A minibinder against a bacterial ASCH domain protein

The binder covers a target surface made largely of loops and short stretches of strand, where exposed backbone and positively charged side chains lie among methionine and aromatic residues. Every structure and outcome here is computed, so effects on binding are predictions rather than laboratory results.

Target sequence: MSVAVQPPLHKANVGSSSLKKYVLTLSKNFMSTHPKAGQPTNFFIKVQQGEKIHTIRGNYELWQKRISEINNGKAVLCIREWSGKPYRSAQTELMQLNKVGLQKIEWTPLGWFIDGVESDVRTKKLARNDGLSLEDFAAWFKGGIVMEDKYNMEPMAIIHFTDFRY

Starting binder, a helical protein of 84 residues: MTRKERIKAILKEVIAEVGAEPPEELLDSAADAVLEESGITEEMVRAAAKQTLHDLGNTIGSPEDHQDFIQDFIDTLLEAKEAQ

Co-folded model of the target and the binder:
């Protein structure tokens, strides 16, 4: 599933064809904070196959601003992964998106809430759509979240690559 | 401690301010990137890391957010070097 934007050919100094790019880098491997550390996630191919249809990232307000710019034609979202060592190799670009969905997700002692609606019964579906088994999904976010139960946890963004919505 | 180990310690300390624990492989890669540059002090590393964390909303909610942090940190550090 990919969306390509082909700007019209212009004269030199054509800043209008130079849209701002927001890079979203997929992790190639489970990280050292996960029980499967070092094993491939296969996120890149799962996105290509329509299995991974979103990603969940921190700082909802930042992504709300970025996605607003993307959906208004002022930017594109570039989904990439590193071709080799992070920050020391070229990135491989899977796709560019000029239309991206956004939903707010929060976890609490009572469970996950999507746009303010409790989603506990949908956790397996949420994990599958993120390209993870339920077990790997639970470990993925538990290992990366350290401000649990402080009553001021920041909302996260579900960044949708497709038109699916919860 | 080696310079690489000191750089990794600084990054880990800054990220810990928001209660997050960076994956070791990302710390290692970030430190290697810093070490390839000349004229970078540990004070510069700390300042760039703090600025980057602030620009990202002082939150790291997903493991993959660490990748974005480190990419932005390197860019911020190099901009600071150019301004010297």
């Amino acid at each position: 599933m990919s969306v390509a934007v082909q700007p019209p050919l212009h004269k030199a100094n054509v800043g209008s064809s130079s849209l701002k790019k927001y890079v979203l880098t997929l992790s190639k491997n489970f990280m050292s904070t996960h029980p499967k550390a070092g094993q491939p996630t296969n996120f890149f191919i799962k996105v290509q196959q329509g299995e991974k249809i979103h990603t969940i990232r921190g700082n909802y307000e930042l992504w709300q601003k970025r996605i607003s710019e993307i959906n208004n034609g002022k930017a594109v979202l570039c989904i990439r992964e590193w071709s080799g060592k992070p920050y020391r190799s070229a990135q491989t670009e899977l796709m560019q998106l000029n239309k991206v969905g956004l939903q707010k997700i929060e976890w609490t002692p009572l469970g996950w809430f999507i746009d303010g609606v409790e989603s506990d019964v949908r956790t397996k579906k949420l994990a599958r759509n993120d390209g993870l088994s339920l077990e790997d999904f639970a470990a993925w976010f538990k290992g990366g979240i350290v401000m649990e139960d402080k009553y001021n946890m920041e909302p996260m963004a579900i960044i949708h690559f497709t038109d699916f919505r919860y | 401690m080696t310079r690489k180990e000191r750089i990794k310690a600084i990054l880990k300390e800054v990220i810990a301010e928001v209660g997050a624990e960076p994956p070791e492989e990302l710390l290692d890669s970030a430190a290697d990137a810093v070490l390839e540059e000349s004229g970078i002090t540990e004070e510069m590393v700390r300042a760039a890391a703090k600025q980057t964390l602030h620009d990202l909303g002082n939150t790291i909610g997903s493991p993959e957010d660490h990748q974005d942090f480190i990419q932005d940190f390197i860019d911020t550090l190099l901009e600071a070097k150019e301004a010297q």

Each step makes one substitution in the incumbent, the best design so far, and is judged against it.

1. Changing aspartate 65 to asparagine, in the binder's fourth helix, is predicted to be strongly deleterious. The aspartate hydrogen-bonds to the backbone of target Gly58, whereas the variant has no reliable binding pose. Asparagine is similar in size but uncharged, which suggests that this site needs a carboxylate. The starting design stays.

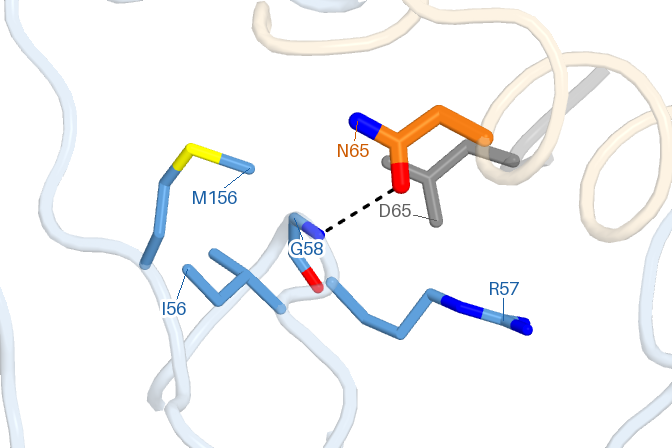
Aspartate 65 to asparagine near target Ile56, Arg57 and Gly58, with the old side chain gray, the new one orange and target residues blue. These views use one predicted model apiece and draw its polar contacts as dashes; the text follows the consensus of the predictions, so the two can differ.

2. Glycine 57 to leucine, in a binder loop, is also predicted to be strongly deleterious. The glycine only grazes target Asn59, yet with leucine the complex cannot be modelled confidently. The loop may need glycine's backbone freedom or lack room for a side chain, and glycine is kept.

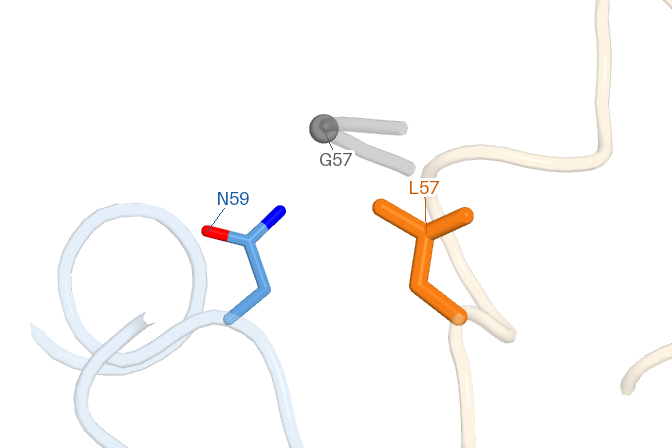
Glycine 57 to leucine beside target Asn59, with the variant laid onto the earlier pose.

3. A strongly deleterious effect is predicted for glutamate 64 to isoleucine, in the fourth helix. The glutamate forms a salt bridge with target Arg57, hydrogen-bonds to the backbone of Ser27 and packs against Trp140. Isoleucine can make neither polar interaction, which probably explains why no dependable pose emerges. Glutamate stays.

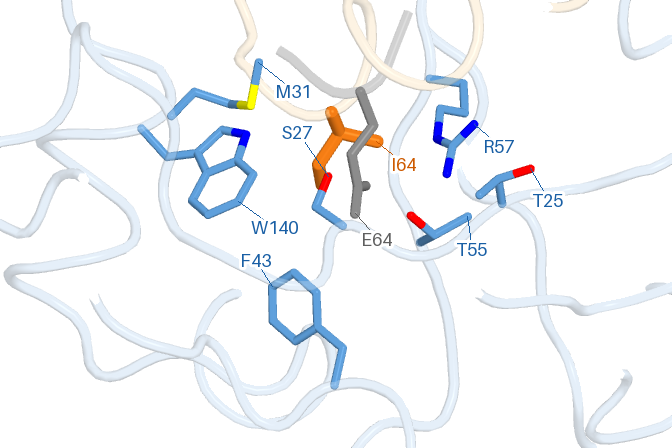
Glutamate 64 to isoleucine among target Ser27, Arg57 and Trp140.

4. Glutamine 67 to methionine, one helical turn along, is predicted to be beneficial. Glutamine hydrogen-bonds to the backbone of target Thr25 and lies against Ser27 and Met31. Methionine gives up that bond and packs along target Thr25, Leu26 and Ser27, so nonpolar contact seems worth more here. This variant becomes the incumbent.

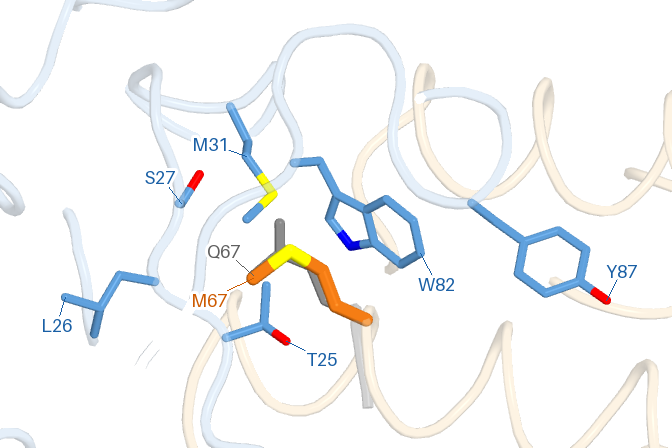
Glutamine 67 to methionine near target Thr25, Leu26, Ser27 and Met31.

5. In the second helix, serine 29 to glycine is predicted to be neutral. A hydrogen bond to the backbone of target Pro86 disappears, leaving only glancing contact. New packing elsewhere, including binder Leu26 against target Tyr87 and binder Asp32 against target Arg88, may compensate. The incumbent is unchanged.

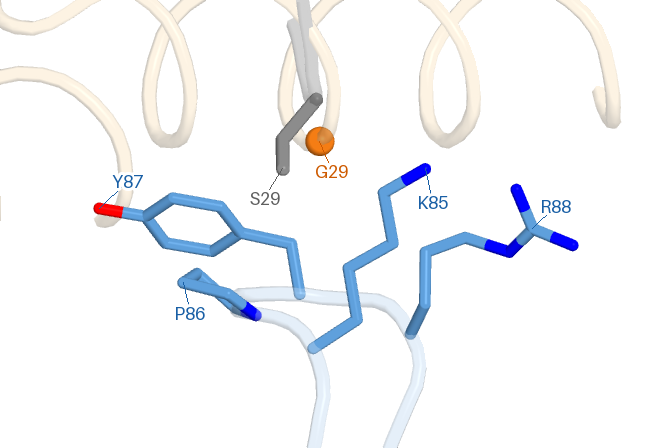
Serine 29 to glycine beside target Pro86, Tyr87 and Arg88.

6. Replacing glutamate 64 with arginine is predicted to be strongly deleterious. The glutamate's salt bridge and hydrogen bond give way to a positive charge where target Arg57 would likely repel it, and the pose becomes uncertain. Together with the isoleucine result, this points to a need for the acid, which is retained.

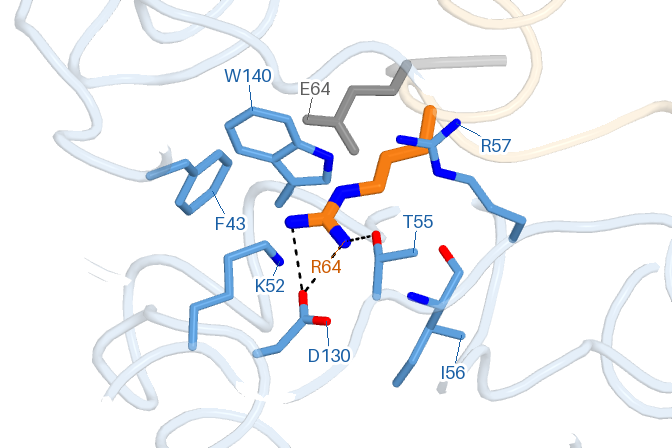
Glutamate 64 to arginine near target Thr55, Arg57 and Trp140.

7. For glutamate 25 to glutamine, in the second helix, the prediction is strongly deleterious. Glutamate rests on target Met31 and hydrogen-bonds to both the backbone and side chain of Ser32; glutamine merely brushes Ser32. A charged acceptor apparently holds this loop better than a neutral amide, and the substitution is dropped.

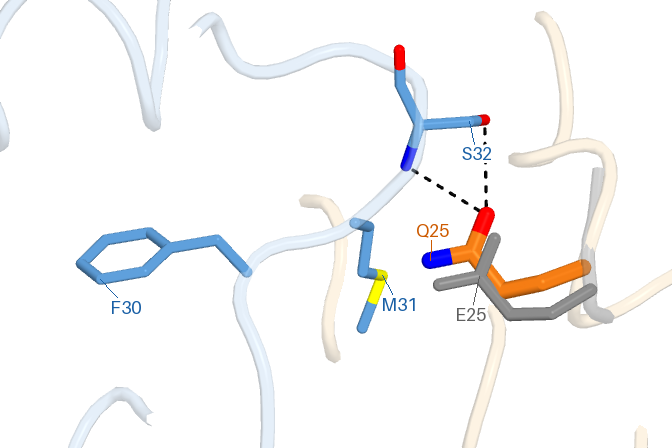
Glutamate 25 to glutamine beside target Met31 and Ser32.

8. Aspartate 68 to alanine, in the fourth helix, is predicted to be strongly deleterious. No convincing pose remains, although the incumbent's aspartate scarcely reaches target Val23. That contact cannot explain the loss, but the aspartate pairs with target Arg57 in the starting design, so its charge may matter. It stays.

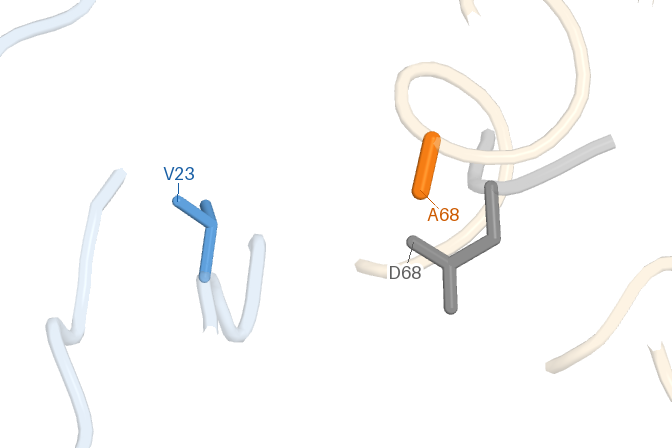
Aspartate 68 to alanine near target Val23, with the variant laid onto the earlier pose.

9. Changing methionine 67 to tyrosine is predicted to be beneficial. Tyrosine keeps the packing on target Thr25 and Ser27, loses Leu26, and reaches Met31, Trp82 and Pro86. It also hydrogen-bonds to Ser27 and, through its own backbone, to Tyr87. A ring with a polar tip plausibly suits this mixed surface. Elsewhere, binder Glu21 and Asp68 gain salt bridges to target Lys142 and Arg66, respectively. This design is the new incumbent.

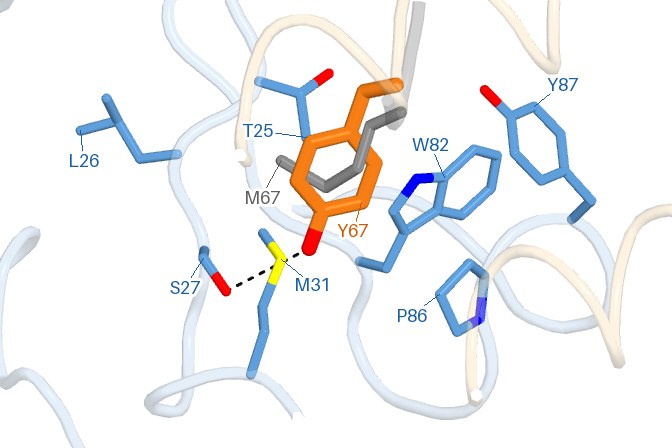
Methionine 67 to tyrosine among target Thr25, Ser27, Met31, Trp82, Pro86 and Tyr87.

10. Threonine 59 to glutamine, in a binder loop, comes out neutral in the prediction. Threonine packs against target Asn59 and Glu154, while glutamine hydrogen-bonds to their backbones and leans on Gly58 and Glu154. The new bonds may only repay the cost of displacing water and ordering a longer side chain. Threonine remains.

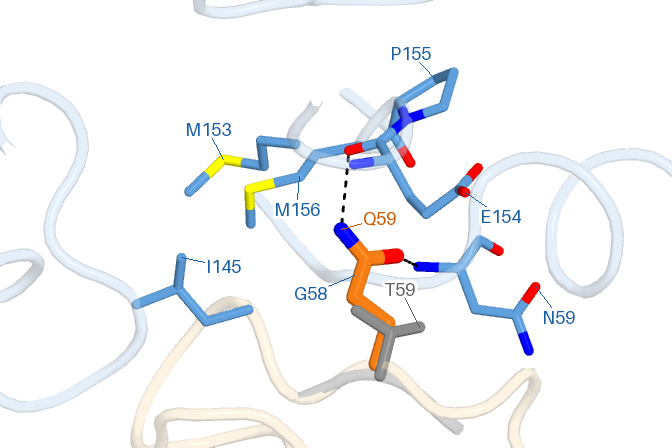
Threonine 59 to glutamine near target Gly58, Asn59 and Glu154.

11. Shortening leucine 26 to alanine, in the binder's second helix, is predicted to be deleterious. Leucine packs against target Pro86, whereas alanine makes no lasting contact. Binder Ser29 also loses its packing on that proline. Binder Glu25 moves against it, but seems a poor replacement for a hydrophobic side chain. Leucine is kept.

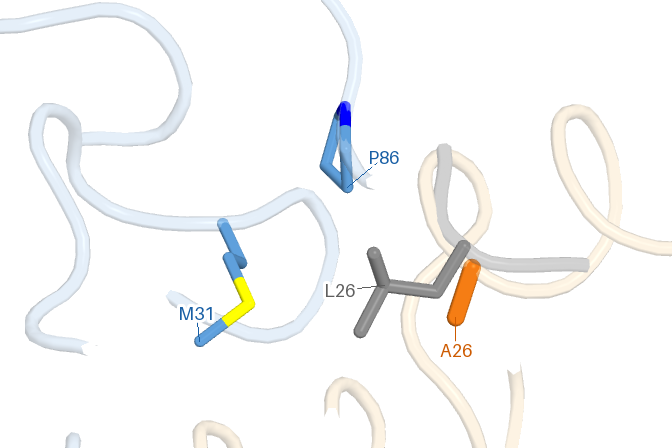
Leucine 26 to alanine near target Met31 and Pro86.

12. Tyrosine 67 to tryptophan is predicted to be deleterious. Tryptophan still packs on target Thr25, Met31 and Pro86 and hydrogen-bonds to Ser27, but the Trp82 contact and the bond to Tyr87 vanish. Binder Leu26 and Ser29 also lose their packing on target Pro86, suggesting that the larger ring fits less well. Tyrosine stays.

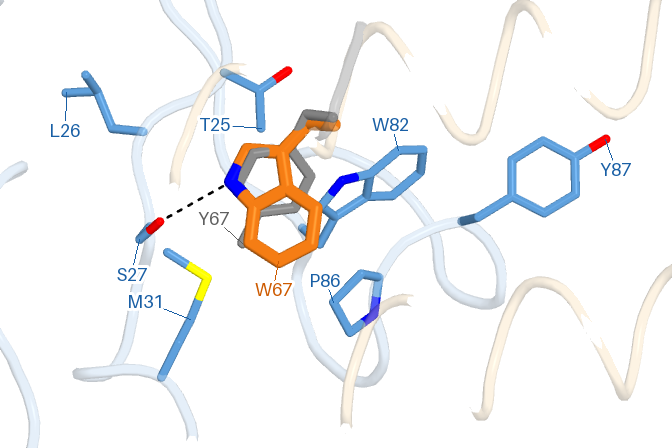
Tyrosine 67 to tryptophan among target Ser27, Met31, Trp82, Pro86 and Tyr87.

13. A neutral result is predicted for alanine 33 to tyrosine, in the second helix. Alanine skims target Arg88, and tyrosine only skims Tyr87 and Arg88, so the ring appears to find little to bury itself against. The salt bridge from binder Glu21 to target Lys142 lapses without evident cost. The incumbent stands.

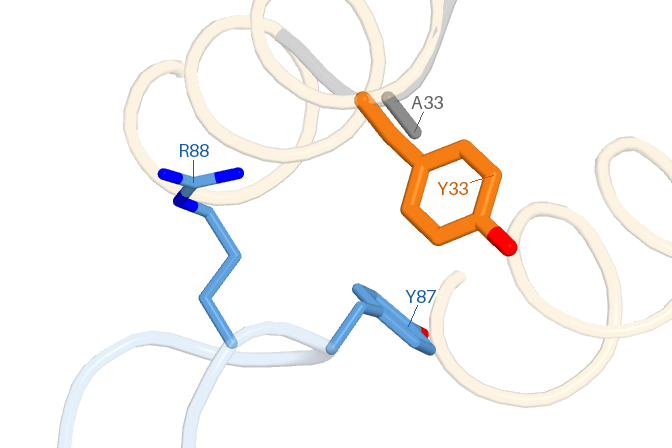
Alanine 33 to tyrosine beside target Tyr87 and Arg88.

14. Next door, aspartate 32 to tryptophan is likewise predicted to be neutral. A salt bridge to target Lys85 and a bond from the binder backbone to Arg88 are traded for packing on Arg88. The salt bridges of binder Glu21 and Asp28 also go, hinting that these probably exposed pairs contribute little. Aspartate is retained.

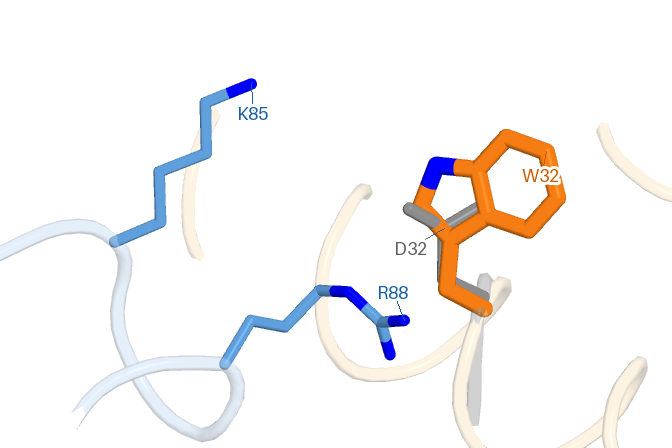
Aspartate 32 to tryptophan near target Lys85 and Arg88.

15. Glutamate 17 to glutamine, in the first helix, is predicted to be neutral. Neither residue makes steady contact with the target, which presumably explains why removing this charge is tolerated. The incumbent carries on.

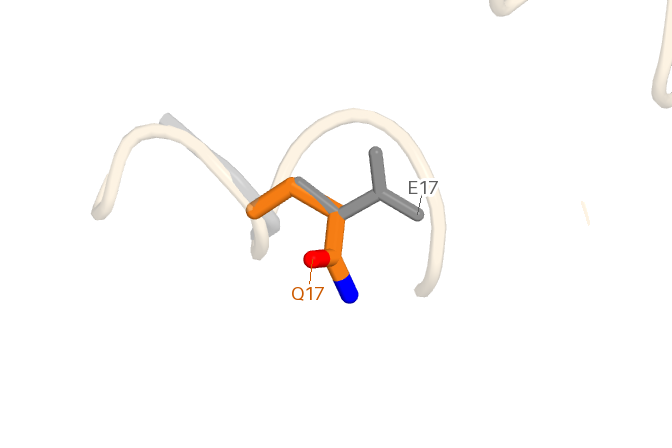
Glutamate 17 to glutamine, with no target residue close enough to draw.

16. In the loop before the second helix, proline 22 to tyrosine is predicted to be strongly deleterious. Both residues hardly touch target Thr33, and binder Pro23 even gains packing there, so the contacts do not account for the result. Proline's rigidity may help position the loop, and it stays.

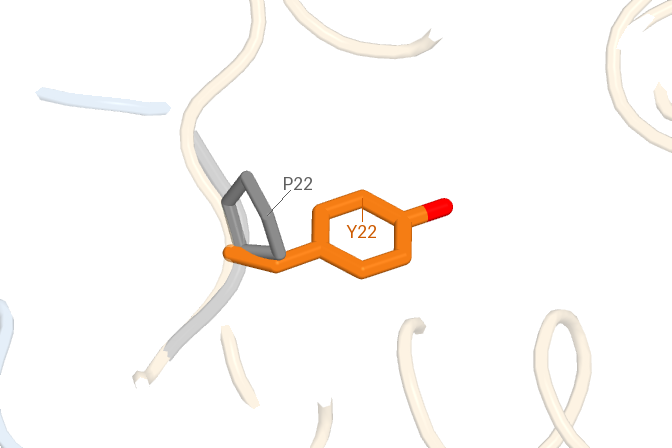
Proline 22 to tyrosine, with no target residue close enough to draw.

The best design is the one from step 9, which differs from the start only by glutamine 67 to tyrosine. It has a confidently modelled interface and is predicted to be a large improvement.

Final binder: MTRKERIKAILKEVIAEVGAEPPEELLDSAADAVLEESGITEEMVRAAAKQTLHDLGNTIGSPEDHYDFIQDFIDTLLEAKEAQ

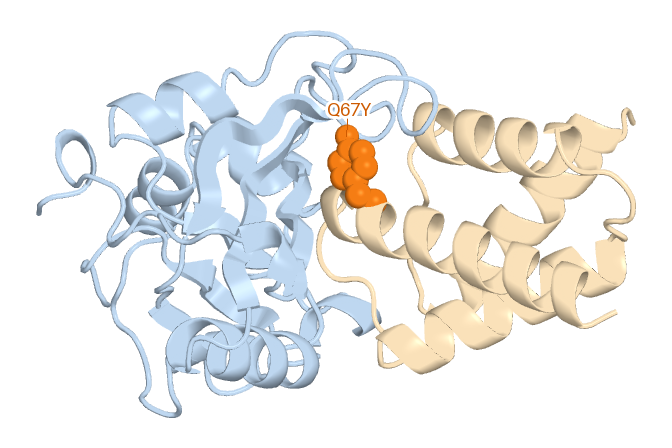
The final complex, with the target pale blue, the binder pale orange and the side chain that differs from the start as orange spheres.

Against this target, the predictions favor acidic binder residues at four positions: Glu25 at target Ser32, Glu64 at target Arg57 and Ser27, Asp65 at the backbone of target Gly58, and Asp68 near target Arg66. At 25 and 65, even the matching amide fares much worse. They also favor tyrosine at binder position 67, spanning target Met31, Trp82 and Pro86, and a hydrophobic side chain such as leucine at 26 against that same proline.

The changes to avoid are removing or reversing those charges, enlarging Tyr67 to tryptophan, trimming Leu26, and putting bulky residues in place of binder Gly57 or Pro22, despite their scant contact. Binder positions 17, 29, 32, 33 and 59 tolerate the substitutions tried without predicted gain, so an added hydrogen bond or a bigger ring is not enough by itself.